# Recognition of a carboxymuconolactone decarboxylase-like protein by a nanobody

The surface covered by the nanobody was mostly helical, with stretches of loop. It offered nonpolar patches, an accessible histidine and several charged side chains. It belonged to a carboxymuconolactone decarboxylase-like domain-containing protein from leotiomyceta.

Target sequence: MSAPTKTQNCLVPYVDIDAVPAEVAAAITHLPYRRNIFYLLGHSHGSFPRLMSVYANFFDGTRRILPLLDWQLVVLRISAALDAEYEWDVNAPVARINGMPEEKFAALKRSAGGGAEALAKEASFTERDRAILQLVDEQLATYTNTEKTVQQAKKLMTVEELVEVYIVLGVYALIARITKGLRIDLDGEIPGLEEHLNKVVTRD

Starting nanobody: EVQLVESGGGLVQAGGSLRLSCVASGITIEDSFMAWYRQPPGNERDWVATILGGITNYADSVKGRFTVSRDNAKNTLYLQMNSLEPEDTATYYCWDILNNIWGQGTLVTVSS

Modelled complex:
Amino acid sequence: MSAPTKTQNCLVPYVDIDAVPAEVAAAITHLPYRRNIFYLLGHSHGSFPRLMSVYANFFDGTRRILPLLDWQLVVLRISAALDAEYEWDVNAPVARINGMPEEKFAALKRSAGGGAEALAKEASFTERDRAILQLVDEQLATYTNTEKTVQQAKKLMTVEELVEVYIVLGVYALIARITKGLRIDLDGEIPGLEEHLNKVVTRD
Amino acid sequence: EVQLVESGGGLVQAGGSLRLSCVASGITIEDSFMAWYRQPPGNERDWVATILGGITNYADSVKGRFTVSRDNAKNTLYLQMNSLEPEDTATYYCWDILNNIWGQGTLVTVSS
Repeated sequence: MSAPTKTQNCLVPYVDIDAVPAEVAAAITHLPYRRNIFYLLGHSHGSFPRLMSVYANFFDGTRRILPLLDWQLVVLRISAALDAEYEWDVNAPVARINGMPEEKFAALKRSAGGGAEALAKEASFTERDRAILQLVDEQLATYTNTEKTVQQAKKLMTVEELVEVYIVLGVYALIARITKGLRIDLDGEIPGLEEHLNKVVTRD
Repeated sequence: EVQLVESGGGLVQAGGSLRLSCVASGITIEDSFMAWYRQPPGNERDWVATILGGITNYADSVKGRFTVSRDNAKNTLYLQMNSLEPEDTATYYCWDILNNIWGQGTLVTVSS
């Protein structure tokens, strides 16, 4: 696989895969398709291979604590709330292939920034969805959560799931920050993407 | 301390099959970011495959012919090599990517 050849908007060059340590190159090419985000994060030789391991755990249904669609709900909410187009484009296909209803995508965008009242108006969200989204929305706005929000979430998920919501939030907000901050270029069409995603993102 | 020991190499005729093993100690293969590399005689090491979690990926030259798998009970990584060609002749290494530990390698010779 060759490196991306088209830097249009990105404020830094994408990594030259032939010029990085072998462990960085291995992490960039671990998936059977190319993503600009890996060539961007790959500048951090020490951190990126380990970050790739963290993201790979969420792809693996045997290791992921959150159900696949809850993981994707968090990621897509971050993307909607922070207007992170790259992250939305990367993750919406994963959610769609795995059965997220089309109305829920619209609801995620429509209700971002509208608080608990906006969440309550969206019929497509379950009680569990609203608990997850309230956690995410508060975190993005205030960097903490009210006790009420946490106690409601505890009624609807395990402690392990709750902690994983925060982990997903942190590591995917990282993606939103770097992609927006450095103005990442969209990946364009990826041949066979749906087939690739079915192989690499495994169900619960 | 992490140690990786490859085995299963040998002489095989073109079209044949071999299964290489990489026995690990000091790590748990199931949790590890691992790779297979090969070094043809007189050449640099070339990537063959990676595995992390349930995800595997392969070099184009071996796709459809080679398969990586694990036996977690034996803490062993495997490389199943089918439809071998003379161009597959190389010393094969397993690599623990994040610890940067290589095995000593196992020689595969494919005769025409």

Residues are numbered sequentially along each chain, not by an antibody scheme. Structures and outcomes were computed, not measured, with each mutation judged by how the predicted interface scored.

In the starting model, the nanobody's CDR1 held target R63 through E30 and D31, while its F33 lay against target A26, A27 and H30. CDR2 supplied nonpolar contacts through L52 and I55 and hydrogen bonds through T50 and N57. In CDR3, W95, I97 and L98 together covered target A22, E23, P49 and R50. Each step was made on the incumbent, the best design up to that point, and compared with it.

## 1. G54A/I97G/L98R

The combination G54A/I97G/L98R was predicted to be damaging. In the incumbent, G54 of CDR2 grazed target D60. In CDR3, I97 rested on target E23, and L98 lay against target P49 and R50, with a backbone hydrogen bond to the latter. The variant could not be placed reliably. Glycine removed a contacting side chain, and the new arginine may have been repelled by target R50, but neither effect was isolated.

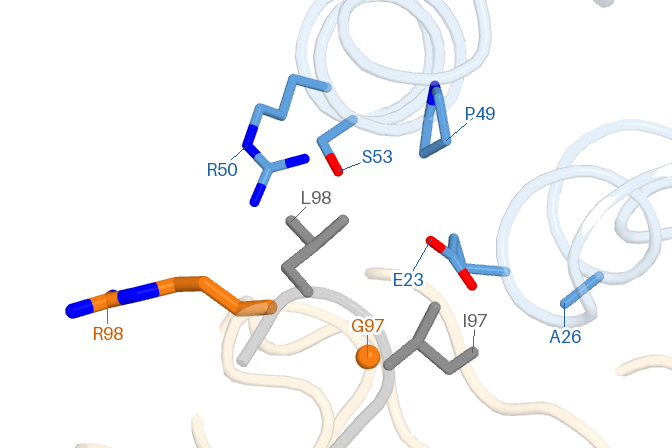
L98R and I97G overlaid on the incumbent's pose near target E23, P49 and R50, with old side chains gray, new ones orange and target residues blue. Here and below, any dashes link polar atoms that lie close in one sampled model; the discussion ignores those that don't recur across predictions.

## 2. T50I/L52I/I55R

T50I/L52I/I55R, all in CDR2, underperformed in silico. T50 had hydrogen-bonded to target H30, L52 had touched target H30, S53 and A56, and I55 had sat among target H30, L31, F59 and V200. No dependable arrangement emerged for the variant. The lost hydroxyl, the altered branching at position 52 and a charge in a largely nonpolar patch were all plausible causes.

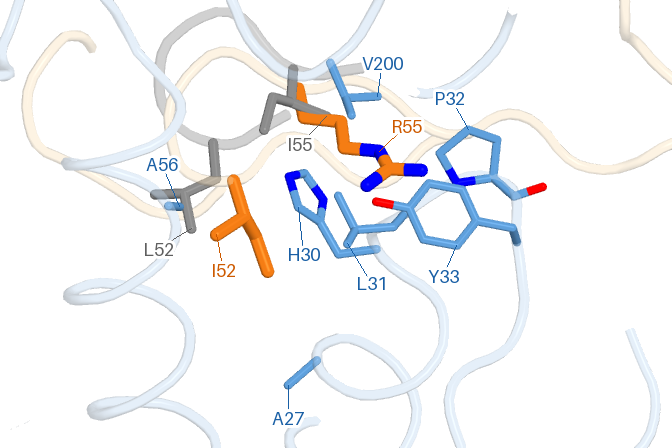
L52I and I55R overlaid on the incumbent's pose near target H30, L31, A56 and V200.

## 3. L52S

Predicted affinity fell with L52S alone. The leucine had spanned target H30, S53 and A56, whereas the serine variant had no well-defined position on the target. A short, polar side chain probably could not replace that nonpolar contact.

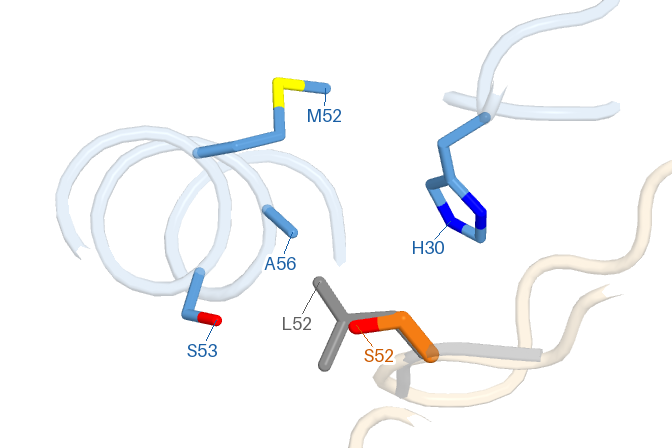
L52S overlaid on the incumbent's pose among target H30, M52, S53 and A56.

## 4. L52P

L52P was inferior by the score, and its docking was uncertain. Proline would lack leucine's reach toward target H30, S53 and A56, and its ring might also have distorted the CDR2 backbone.

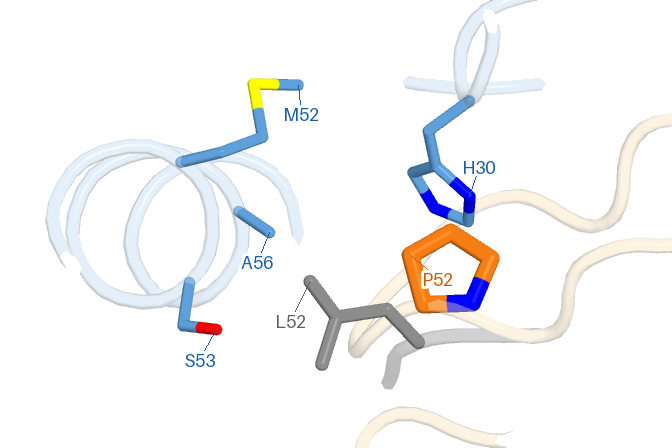
L52P superimposed on the incumbent's pose beside target H30, M52, S53 and A56.

## 5. L52A

L52A gave a poorer predicted binder, so the starting design remained the incumbent. Again, no trustworthy contacts could be assigned. Alanine has neither serine's polarity nor proline's backbone restriction, so the simplest reading of all three substitutions was that this site needed leucine's nonpolar bulk.

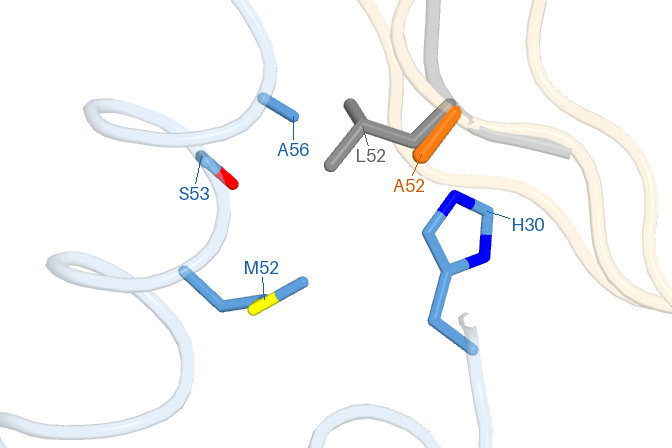
L52A laid onto the incumbent's pose with target H30, M52, S53 and A56.

## 6. G54V

With G54V, predicted affinity rose sharply, and the variant became the incumbent. Where glycine had only brushed target D60, valine pressed against target D60 and T202.

The nanobody also shifted. Its E30 exchanged a backbone hydrogen bond to target R63 for close contact and a salt bridge, and framework Y37 gained a hydrogen bond to target H30. Binder F33 and L52 lost touch with that histidine. Valine probably filled unused space beside CDR2, although the benefit may have come partly from the wider rearrangement.

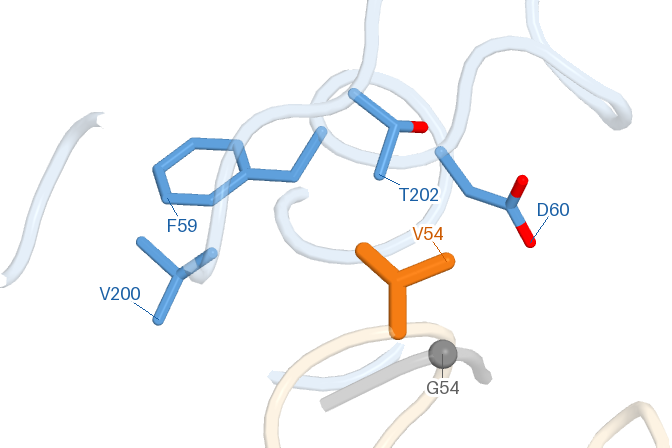
G54V beside target F59, D60, V200 and T202.

## 7. T28I/M34L/I55F

T28I/M34L/I55F outperformed the incumbent in silico, and all three mutations were carried forward. Positions 28 and 34 in CDR1 made no persistent target contact before or after. In CDR2, F55 kept the isoleucine's contacts with target P32, F59 and V200 and added target A56, while binder V54 reached target V200. A broad aromatic ring plausibly suited this nonpolar patch, but indirect contributions from the CDR1 mutations could not be excluded.

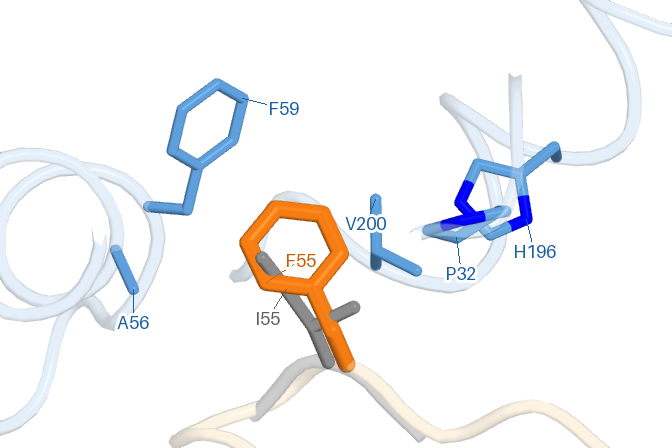
I55F among target P32, A56, F59 and V200.

## 8. V54G

The reversion V54G was predicted to be damaging, and valine was retained. V54 had lain against target F59, D60 and V200, whereas glycine only skimmed target D60, K199 and V200. Neighbouring binder F55 gained target L31 but lost target A56. This result agreed with step 6 and suggested that valine's bulk still mattered with phenylalanine beside it.

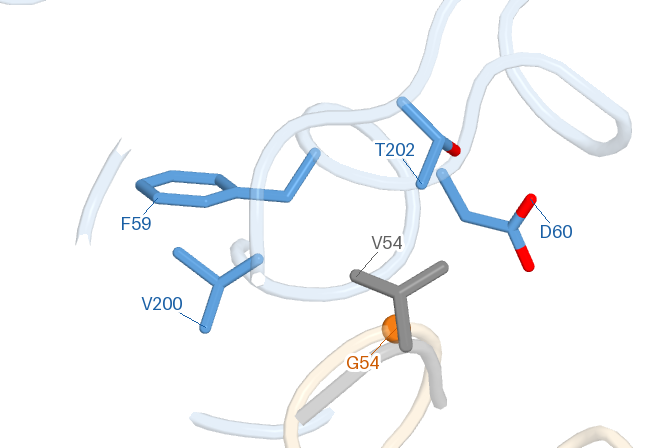
V54G near target F59, D60, V200 and T202.

## 9. L98V

L98V was predicted to be tolerated, leaving the score about level, and was not adopted. Valine preserved the CDR3 contacts with target P49 and R50, although the backbone hydrogen bond to R50 disappeared. Binder F33 gained a contact with target L31. Either that hydrogen bond contributed little or other adjustments offset its loss.

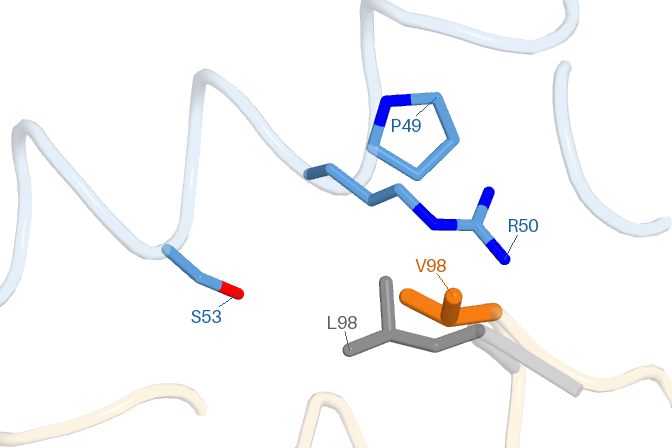
L98V beside target P49, R50 and S53.

## 10. S32G

S32G was superior by the score and was carried into the new incumbent. Neither serine nor glycine at this CDR1 position touched the target consistently, so the contacts did not explain the gain. Glycine may have eased the loop's conformation, but that remained conjecture.

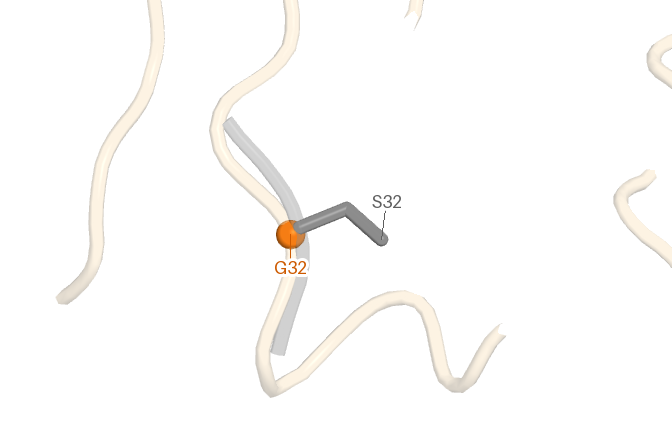
S32G, with no target residue close enough to be drawn.

## 11. E30T/L52R/I97L

Predicted affinity fell steeply with E30T/L52R/I97L. In the incumbent, E30 formed a salt bridge with target R63, L52 nestled among target L31, M52, S53 and A56, and I97 met target E23 and A26. The variant had no credible docking geometry. Threonine could not preserve the ion pair, and arginine was probably too long and too polar for the leucine's site, although the loss could not be assigned to any one mutation.

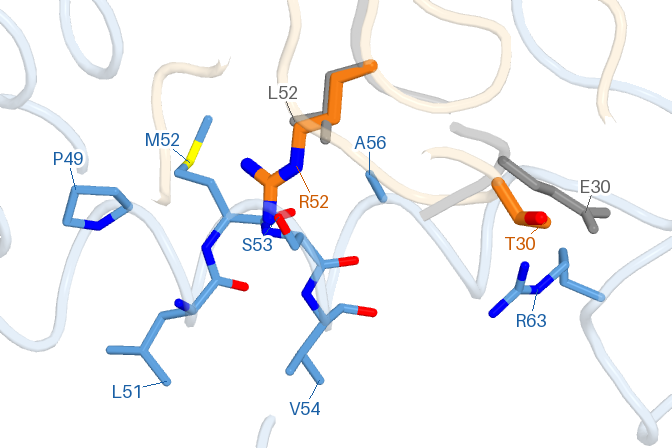
L52R and E30T overlaid on the incumbent's pose near target M52, S53, A56 and R63.

## 12. N57F

N57F produced a much poorer predicted binder. The CDR2 asparagine had touched target H30, L31 and P32 while hydrogen-bonding to the backbone of the first two. Phenylalanine kept the same neighbours but lost the hydrogen bonds, and binder I97 lost contact with target A26. The target backbone here apparently needed a polar partner, which nonpolar bulk could not replace.

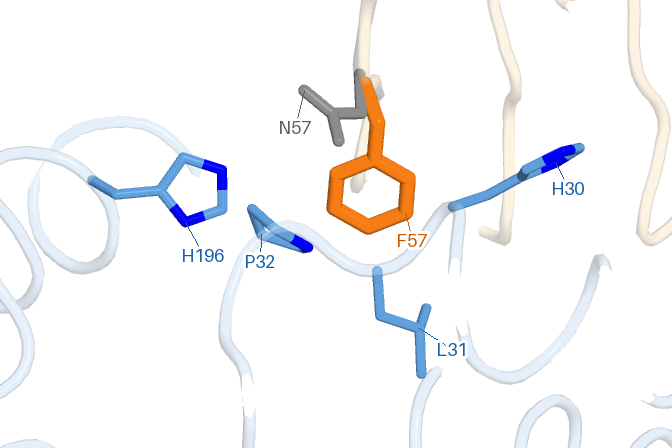
N57F against target H30, L31 and P32.

## 13. L52F/V54R/L98D

L52F/V54R/L98D underperformed severely in silico. Binder L52 had occupied the site formed by target L31, M52, S53 and A56, V54 had covered target F59 and D60, and L98 had met target P49 and R50. The variant's placement was unreliable. Arginine near target D60 and aspartate near target R50 looked complementary in charge, but lost nonpolar contact or crowding at position 52 may have outweighed any attraction.

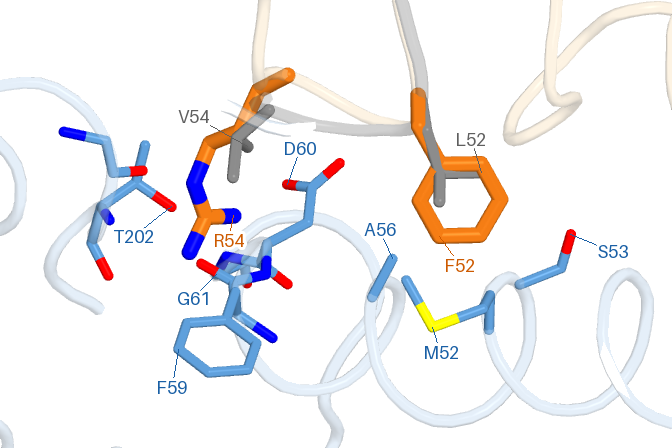
L52F and V54R overlaid on the incumbent's pose near target M52, A56, F59 and D60.

## 14. L52F/I97L/L98D

L52F/I97L/L98D was far inferior by the score. It altered the same two leucines, along with the isoleucine that touched target E23 and A26, and again gave no convincing complex. Binder V54 was intact, so a large loss did not require arginine there. The shared L52F and L98D were the natural suspects, but neither was tested alone.

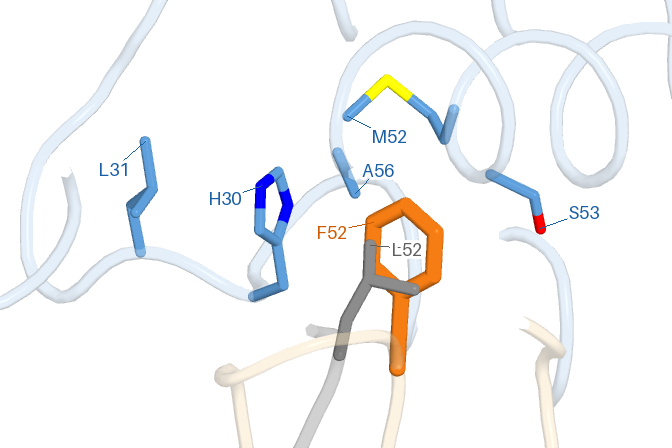
L52F among target H30, L31, M52, S53 and A56.

## 15. T50G

T50G was predicted to be highly damaging. The CDR2 threonine had both leaned on target H30 and hydrogen-bonded to it, whereas glycine scarcely reached it. Binder N57 also lost its hydrogen bond to the backbone of that histidine. In CDR3, L98 no longer nestled against target R50, nor N100 against target E23. These scattered losses suggested that T50 helped to seat the whole nanobody.

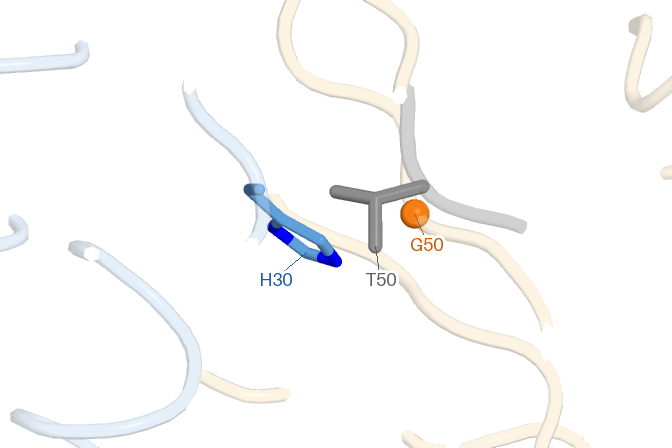
T50G beside target H30.

## 16. G53A

G53A left predicted affinity essentially unchanged, and the incumbent was kept. The CDR2 glycine had made no lasting contact, while alanine touched target A56. There seemed to be room for a methyl group, but the added contact brought no evident advantage.

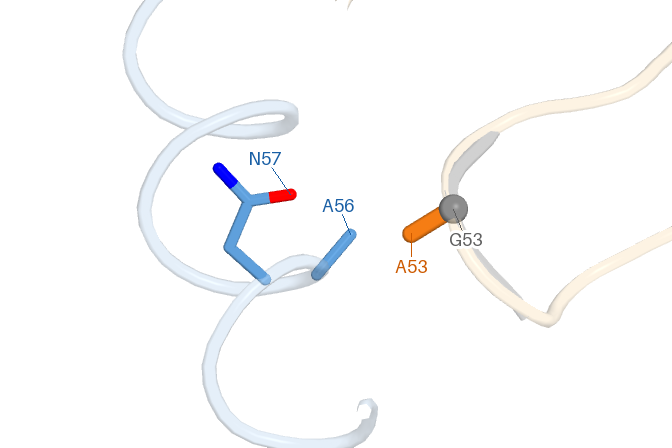
G53A near target A56 and N57.

## The final design and the target's preferences

The best design overall came from step 10. It carried T28I/S32G/M34L/G54V/I55F and was a far better predicted binder than the start, with a confidently modelled interface.

Final nanobody: EVQLVESGGGLVQAGGSLRLSCVASGIIIEDGFLAWYRQPPGNERDWVATILGVFTNYADSVKGRFTVSRDNAKNTLYLQMNSLEPEDTATYYCWDILNNIWGQGTLVTVSS

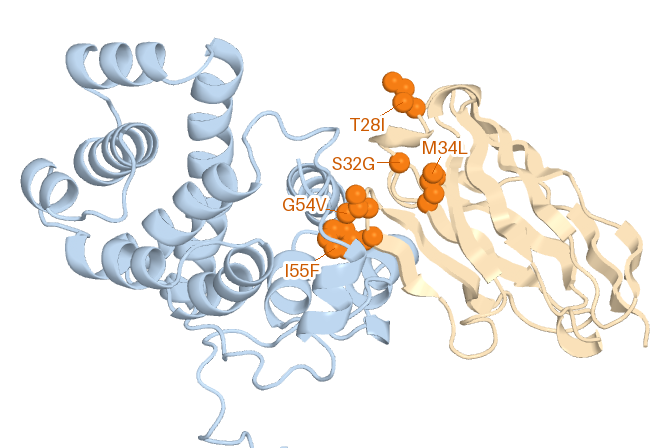
The final complex, with the target pale blue, the binder pale orange and side chains that differ from the start as orange spheres.

The predictions favored a nonpolar cluster in CDR2. It comprised leucine at 52 against target L31, M52, S53 and A56, valine at 54 against target F59 and D60, and phenylalanine at 55 against target L31, A56, F59 and V200. Single mutations supported the first two choices, while the phenylalanine was assessed only in combination.

Around target H30, they favored hydrogen-bonding side chains: threonine at 50 for the histidine and asparagine at 57 for the local backbone, accompanied in the model by framework Y37 and W47. Elsewhere, the binder's acidic E30 and D31 paired with target R63, and its W95 and I97 covered the helix bearing target E23 and A26. Leucine and valine served about equally at 98, and glycine was preferred to serine at 32.

The predictions argued against shrinking binder residue 52, placing glycine at 50 or 54, and trading the amide at 57 for an aromatic ring. Charges at 52, 54, 55 or 98 also appeared only in poorer predicted binders, though always alongside other mutations.